The binder covers a surface of the bacterial AroM protein where a helix runs between two loop regions. One loop is rich in acidic residues, the other is largely nonpolar, and the helix presents both charged side chains and leucines.

Target sequence: MKKKIGTITIGQSPRVDVVPEIKSVLGDNIEIVETGALDGLTRGEIESFKIEDNDYILVSRLQDGTSVKFAERNILLRLQKCIEKLENSGVEIIVFICTGCFPPVFKSNRLLIYPQTILHSVVPNLASSNKIGVFTPLCNQIRQTYDKWSESGKDIEVIAASPYESIEKIKKAALDMKEKNVDVIVMDCIGYNLKMKNMVRDITGKPVILPRTLIGRIIKEMLD

Starting design, a 64-residue minibinder: SRRERVKKRIMSFASYAMKHSPDALPLFPQMLKIEEMTNAELEVLLAGSKAEYDRVRAAREAAR

The predicted pose of the binder on its target:
């Protein structure tokens, strides 16, 4: 019998750019049921979301492959509905396809996996000289990324380079990160892929944590 | 419409408060029912959400 897990993208499902790499780690005995916080919305409706000065900014993809940014508050109620839909589909575990920080408001009778919590439990303990390098997608996310990772008490270096733009931007960001001489690098978005991880590792010579594959390995450990 | 503006303001105030204060978390069950609320109920939730927003914002500014 295939075990079922549910994934919630903060954008639109299916995430054909993300879920295949996670499934490759999980193996063939796991079925993934996808849902998205922006499913059923048009681009016009999504663009009507206003970002305010104190908003926590998220970035994701629509079904048409284009990227979008919006405030976390725009999707909180929708995320709870995604959880309920997945519960009704019979999944054993629900995973957020996002490394963002959410308020602890969501309710489920299934285990909810928050990649941010996992990353913050793991990555600081890998920083032997107390320095963490962090990639974040957008320049206007640098401050929020710095603030959340600084809670670890480690020295934080944040560089912006979107996983949804040219790979050349990832290469340039990796060259800059190399000069920071950090202990470990985390690519703080579910949108970063294995090719980008390998490029950053090869350029910097440092260990790189990729959220989508780390989450996959943790789920596989729990379900095997 | 005024109803839609009120709902958007509730989301803005409550989301900020809940992100920064566990004491604001009880707003979320009420927000889940927002589409079913009367206009009078929405005004009460707006006032409560703004009160939590103001409290949390003041506490955060004092902590700087």

All structures and binding effects described here are computed, and however plausible, none has been measured.

On the binder's first helix, M11 rests against target L77, S12 hydrogen-bonds to target E52, S15 meets target R73 and Y16 lies on target N54. Binder K19 pairs with target E72, leans on target Y56 and hydrogen-bonds to the backbone of target C101. On the second helix, F28 sits among target L76, L77, Q80, V105 and F106, flanked by L25 on target P104 and L32 on target L77 and Q80. Each design is built on and compared with the working design, the best so far.

K19E+F28V+M31Q gives a large predicted loss. The variant cannot be placed reliably on the target, so any explanation rests on the old contacts. Binder E19 would face the like charge of target E72, valine would fill less of the F28 site, and glutamine would bring a polar group near target L77.

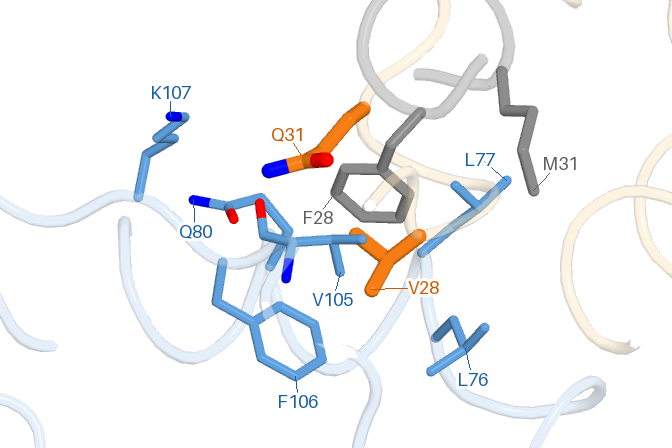
F28V+M31Q is overlaid on the earlier pose near target L76, L77 and V105, with old side chains gray, new ones orange and target residues blue. Here and below, any dashes link polar atoms that lie close in one sampled model; the text goes by what most predictions agree on, which may be fewer bonds.

With Y16N+F28W, predicted binding is much weaker, and no dependable complex emerges. Asparagine may fall short of target N54, while tryptophan may be too bulky for the space between the target's helix and nonpolar loop.

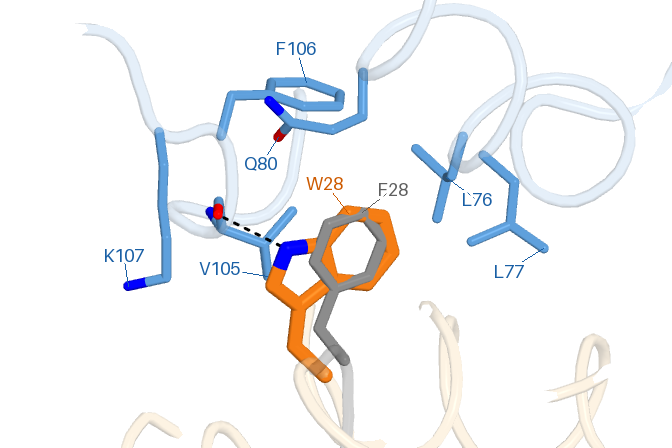
F28W is shown among target L76, L77, Q80, V105 and F106.

S15I+K19S+F28M makes the modelled interaction much weaker and leaves the binder's position uncertain. Serine cannot reproduce the lysine's salt bridge to target E72, methionine lacks the flat ring of binder F28, and isoleucine adds bulk beside target R73. Any of these could contribute.

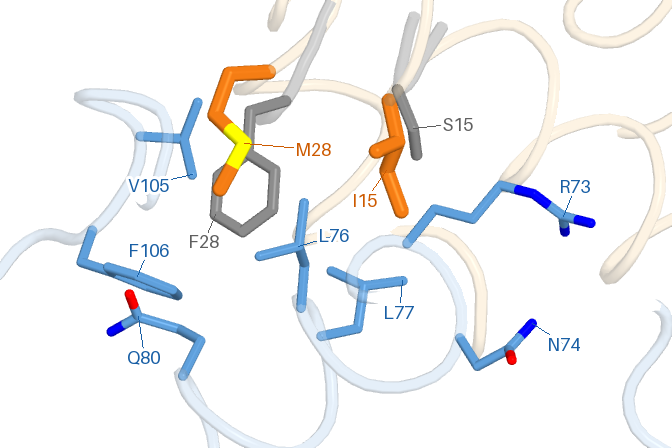
F28M+S15I appears with target R73, L76, L77 and V105.

For M11L+S15L+F28Y, the predicted loss is large, again without a reliable pose. The leucines change the shape presented to target L77 and R73, and tyrosine brings a hydroxyl into a mostly nonpolar site, where burying it may be costly.

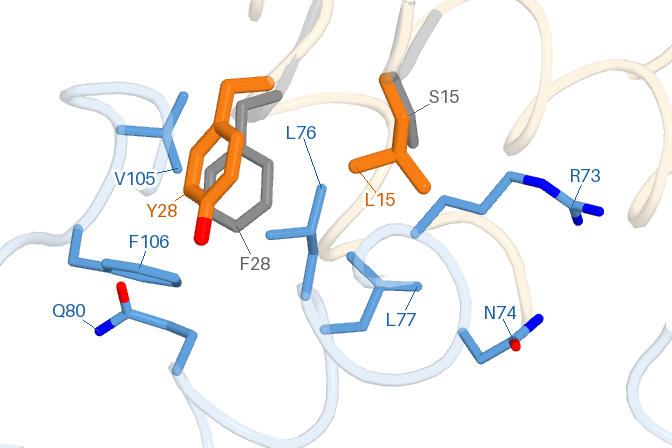
F28Y+S15L is overlaid on the earlier pose beside target R73, L76, L77 and F106.

M18V+K19R+F28L also weakens predicted binding greatly, and no convincing complex forms. Binder M18 only grazes target L76, P103 and V105 beforehand, and arginine preserves the charge at position 19. Smaller nonpolar side chains at 18 and 28 are a plausible cause, though the edits are not separated.

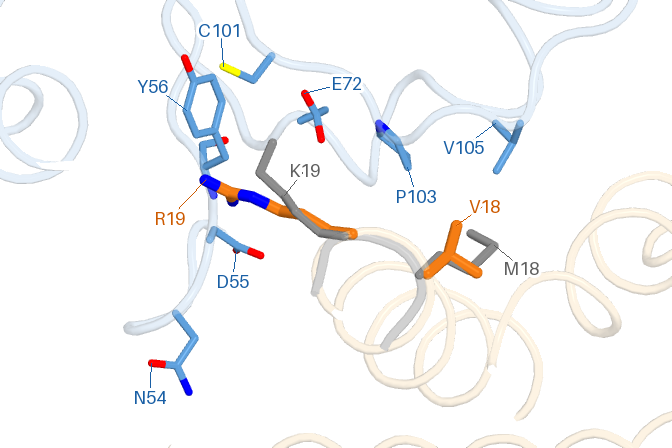
K19R+M18V is overlaid on the earlier pose near target Y56, E72, P103 and V105.

S15T yields a predicted gain and enters the working design. Threonine keeps the serine's contact with target R73 and also reaches target L76, although binder L32 loses touch with target L77. The added methyl group probably fills a small gap against the target helix.

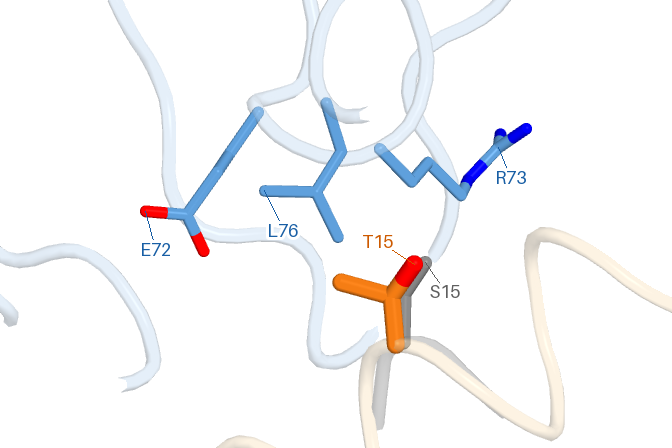
S15T is shown against target E72, R73 and L76.

Under M18Q, the modelled interaction gets much weaker. In the working design the methionine lies against target V105, whereas the variant has no trustworthy placement. Because glutamine is similar in size, the likely problem is its polar amide beside a nonpolar loop.

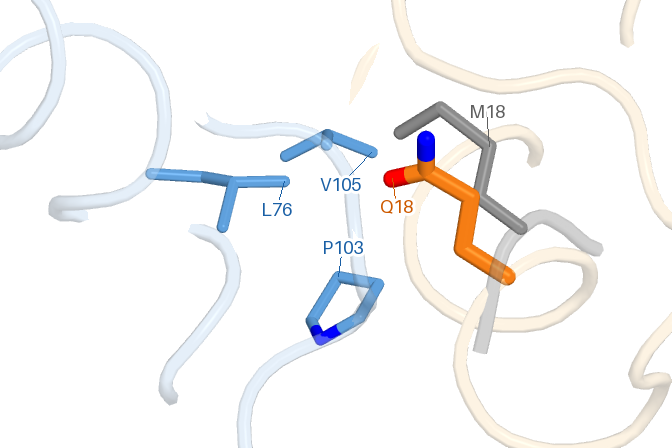
M18Q is overlaid on the earlier pose near target L76, P103 and V105.

With S12K+K19R, predicted binding is stronger, and both edits are carried forward. Binder K12 replaces a hydrogen bond to target E52 with a salt bridge and lies along target R73. Binder R19 keeps the lysine's contacts, and M18 now reaches target P103. The new charge pair is an attractive explanation, but neither edit is tested alone.

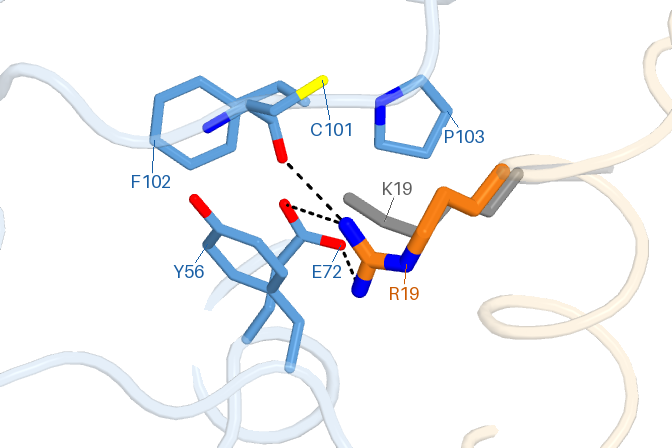
K19R appears with target Y56, E72 and C101.

F28V+L32T produces a large predicted loss. The binder shifts, with V28 touching only target P104 and T32 moving from the leucine's place at target Q80 to target V105 and K107. Binder R9 picks up target E52 while nearing the like charge of target R73, and M11 reaches target L76. Meanwhile binder K12, T15 and M18 lose target E52, R73 and P103, respectively. The larger side chains seem to hold the binder in register.

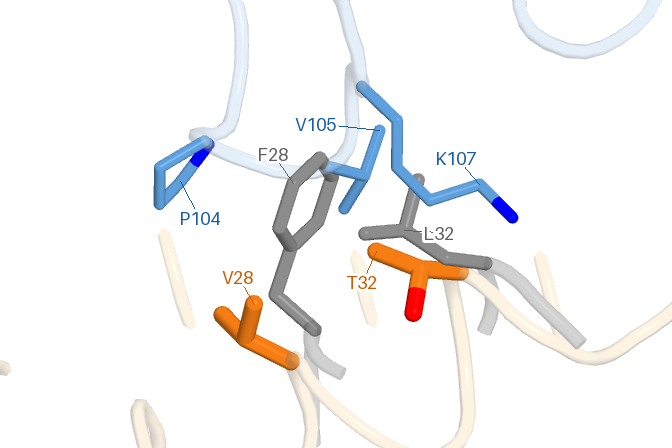
F28V+L32T is shown near target P104, V105 and K107, with the old binder overlaid on the new pose.

M18F weakens the modelled interaction. The ring retains target P103 and V105 and adds target L76, while binder L25 gains target V105 and K12 comes away from target R73. Broader contact at position 18 does not help, perhaps because a rigid ring fits less easily than flexible methionine.

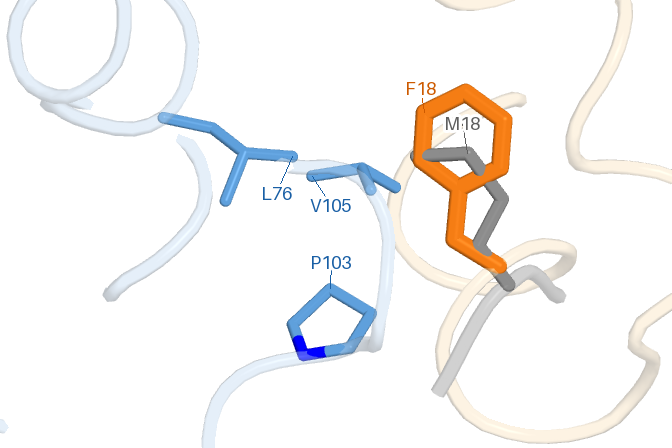
M18F is shown beside target L76, P103 and V105.

K8D+R19K+M31L brings a predicted gain and becomes the working design. Binder K8 scarcely reaches target R73, but D8 forms a salt bridge with it, despite lying near acidic target E52. Binder R9 takes over E52 from K12, though it too sits near a like charge, target R73. The restored K19 keeps the arginine's contacts, and L31 only brushes target L77, where methionine rested. Binder M11 gains target L76 as M18 loses target P103. Better charge pairing may account for the result, but no edit is isolated.

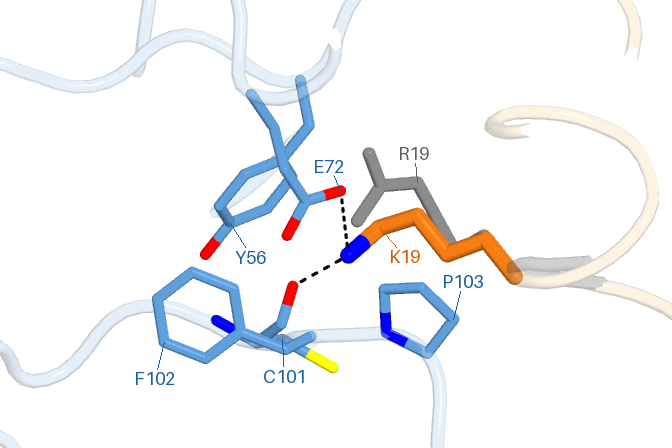
R19K appears with target Y56, E72 and C101.

After T15L+K19V+F28L, predicted binding is far weaker, with no reliable pose. Valine cannot make the lysine's polar bonds to target E72 and C101. Leucine may crowd the threonine's site on the target helix while underfilling that of binder F28.

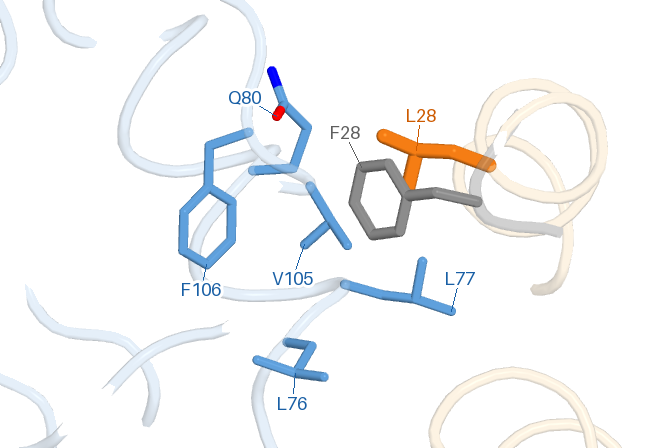
F28L is shown among target L76, L77, Q80, V105 and F106.

D8S+F28Y+L32H results in a large predicted loss. Binder S8 gives up the salt bridge to target R73. Binder Y28 hydrogen-bonds to the backbone of target L76 but loses target Q80 and F106, and H32 touches target L77 as well as Q80. The new hydrogen bond apparently cannot offset the lost charge pair and altered packing.

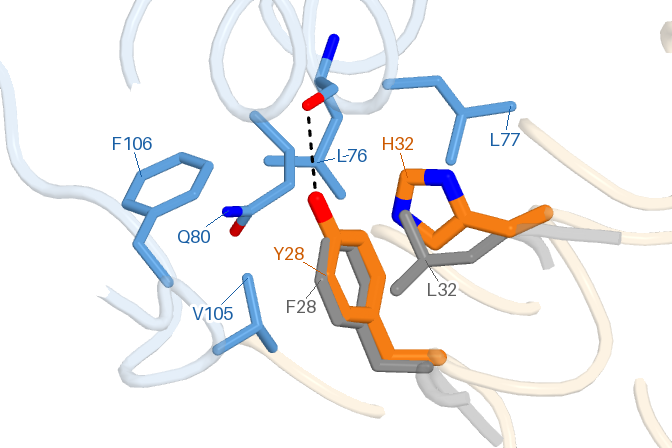
F28Y+L32H appears with target L76, L77, Q80 and F106.

L31R makes the modelled interaction much weaker, and the binder has no dependable placement. The leucine's marginal contact with target L77 does not explain so large an effect. A long, charged side chain may be poorly tolerated at the edge of the nonpolar patch.

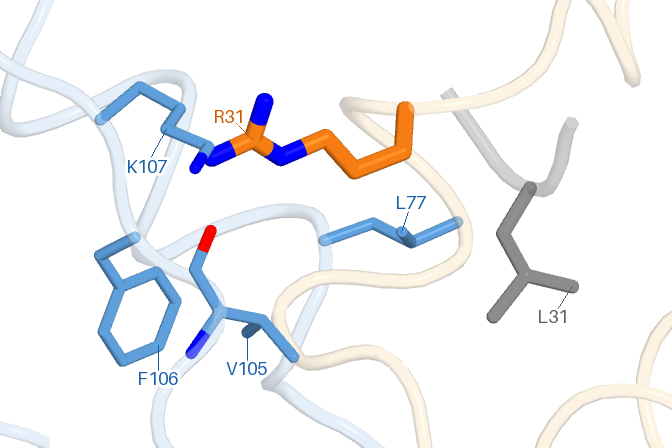
L31R is overlaid on the earlier pose near target L77, V105, F106 and K107.

With R9M+T15Y, predicted binding is weaker. Binder M9 makes no lasting contact, and target E52 pairs with binder K12 instead. Binder Y15 hydrogen-bonds to target E72 and reaches target P103 but leaves target L76. Although binder D8 gains target K50, K12 loses its bonds to target D55 and the D53 backbone, and Y16 leaves target N54. Either edit could be disturbing the fit along the acidic loop.

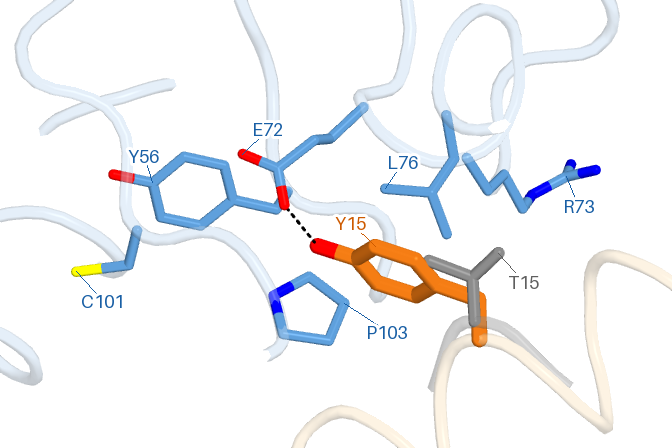
T15Y is shown with target E72, R73, L76 and P103.

L25H leaves predicted binding about the same and is not kept. Histidine maintains the contact with target P104 and adds target V105, suggesting a tolerant position where extra contact brings little.

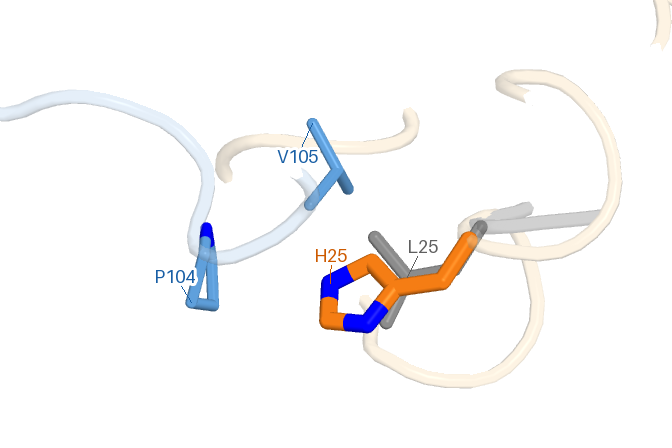
L25H appears beside target P104 and V105.

M11Y+M18F leads to a large predicted loss. Binder Y11 stays on target L77 but trades target L76 for R73, while F18 adds target P103 to V105. Binder K19 exchanges target Y56 for P103, L32 regains target L77, and Y16 loses target N54. M18F is unfavorable alone in an earlier design, and another bulky ring may worsen the fit.

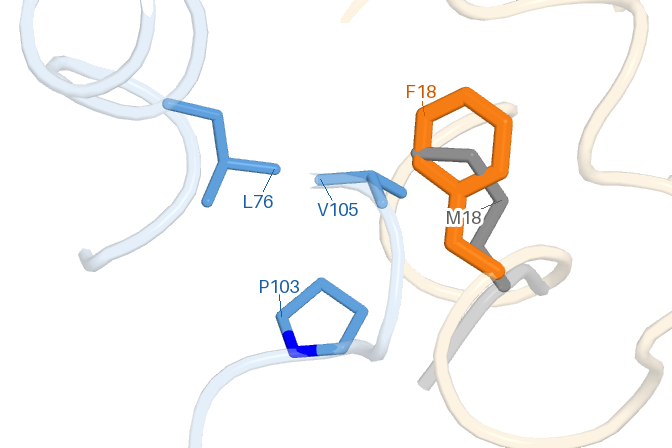
M18F is shown near target L76, P103 and V105.

Under Y16S+L25I, the modelled interaction is essentially unchanged, so the working design stands. Binder S16 loses the tyrosine's contact with target N54, I25 touches target V105 as well as P104, and K12 regains its salt bridge to target E52. The tyrosine's contact is probably either minor or offset by these additions.

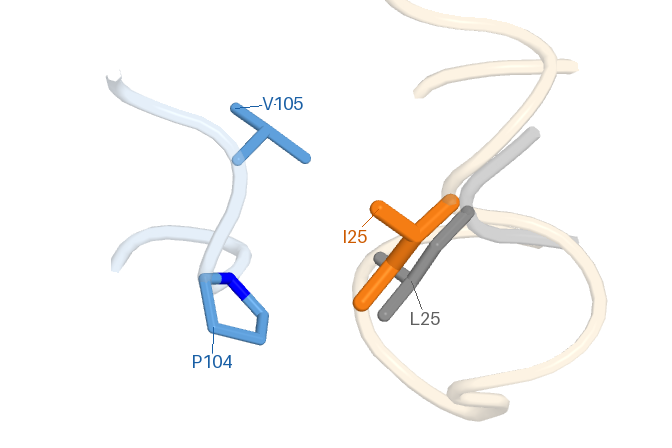
L25I appears beside target P104 and V105.

The best design overall carries K8D+S12K+S15T+M31L. Its predicted binding is much stronger than that of the starting design, and its interface is modelled with confidence, including a hydrogen bond from Y53 on the binder's third helix to target N54.

Final sequence: SRRERVKDRIMKFATYAMKHSPDALPLFPQLLKIEEMTNAELEVLLAGSKAEYDRVRAAREAAR

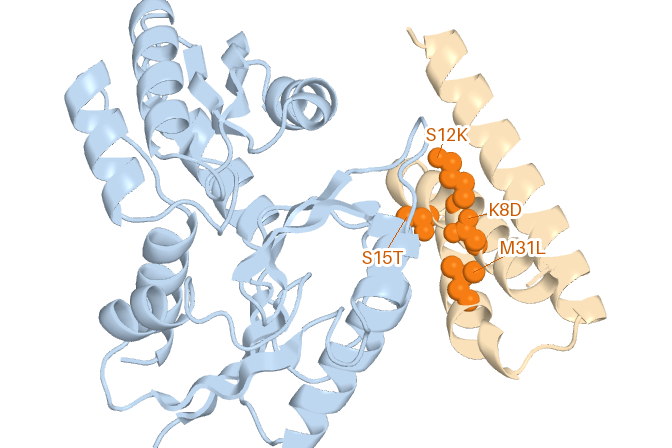
The whole final complex is shown with the target pale blue, the binder pale orange and side chains that differ from the start as orange spheres.

The predictions favor a binder with a closely fitted nonpolar center over target L76, L77 and V105. Phenylalanine suits binder position 28: every design replacing it fares much worse, although each also carries other edits. Around it, the favored binder residues are methionine at 11 and 18, a compact threonine at 15, and leucine at 31 and 32. Position 25 accepts varied side chains, and 16 may do so as well.

Beside this center, the predictions favor complementary charges: lysine or arginine at binder position 19 for target E72, aspartate at 8 for target R73, and basic residues at 9 and 12 for target E52 and D55. They argue against glutamine or phenylalanine at binder position 18 and arginine at 31. On the less direct evidence of combined edits, they also disfavor bulky residues at 15, tyrosine at 11, polar residues at 32 and removal of the positive charge at 19.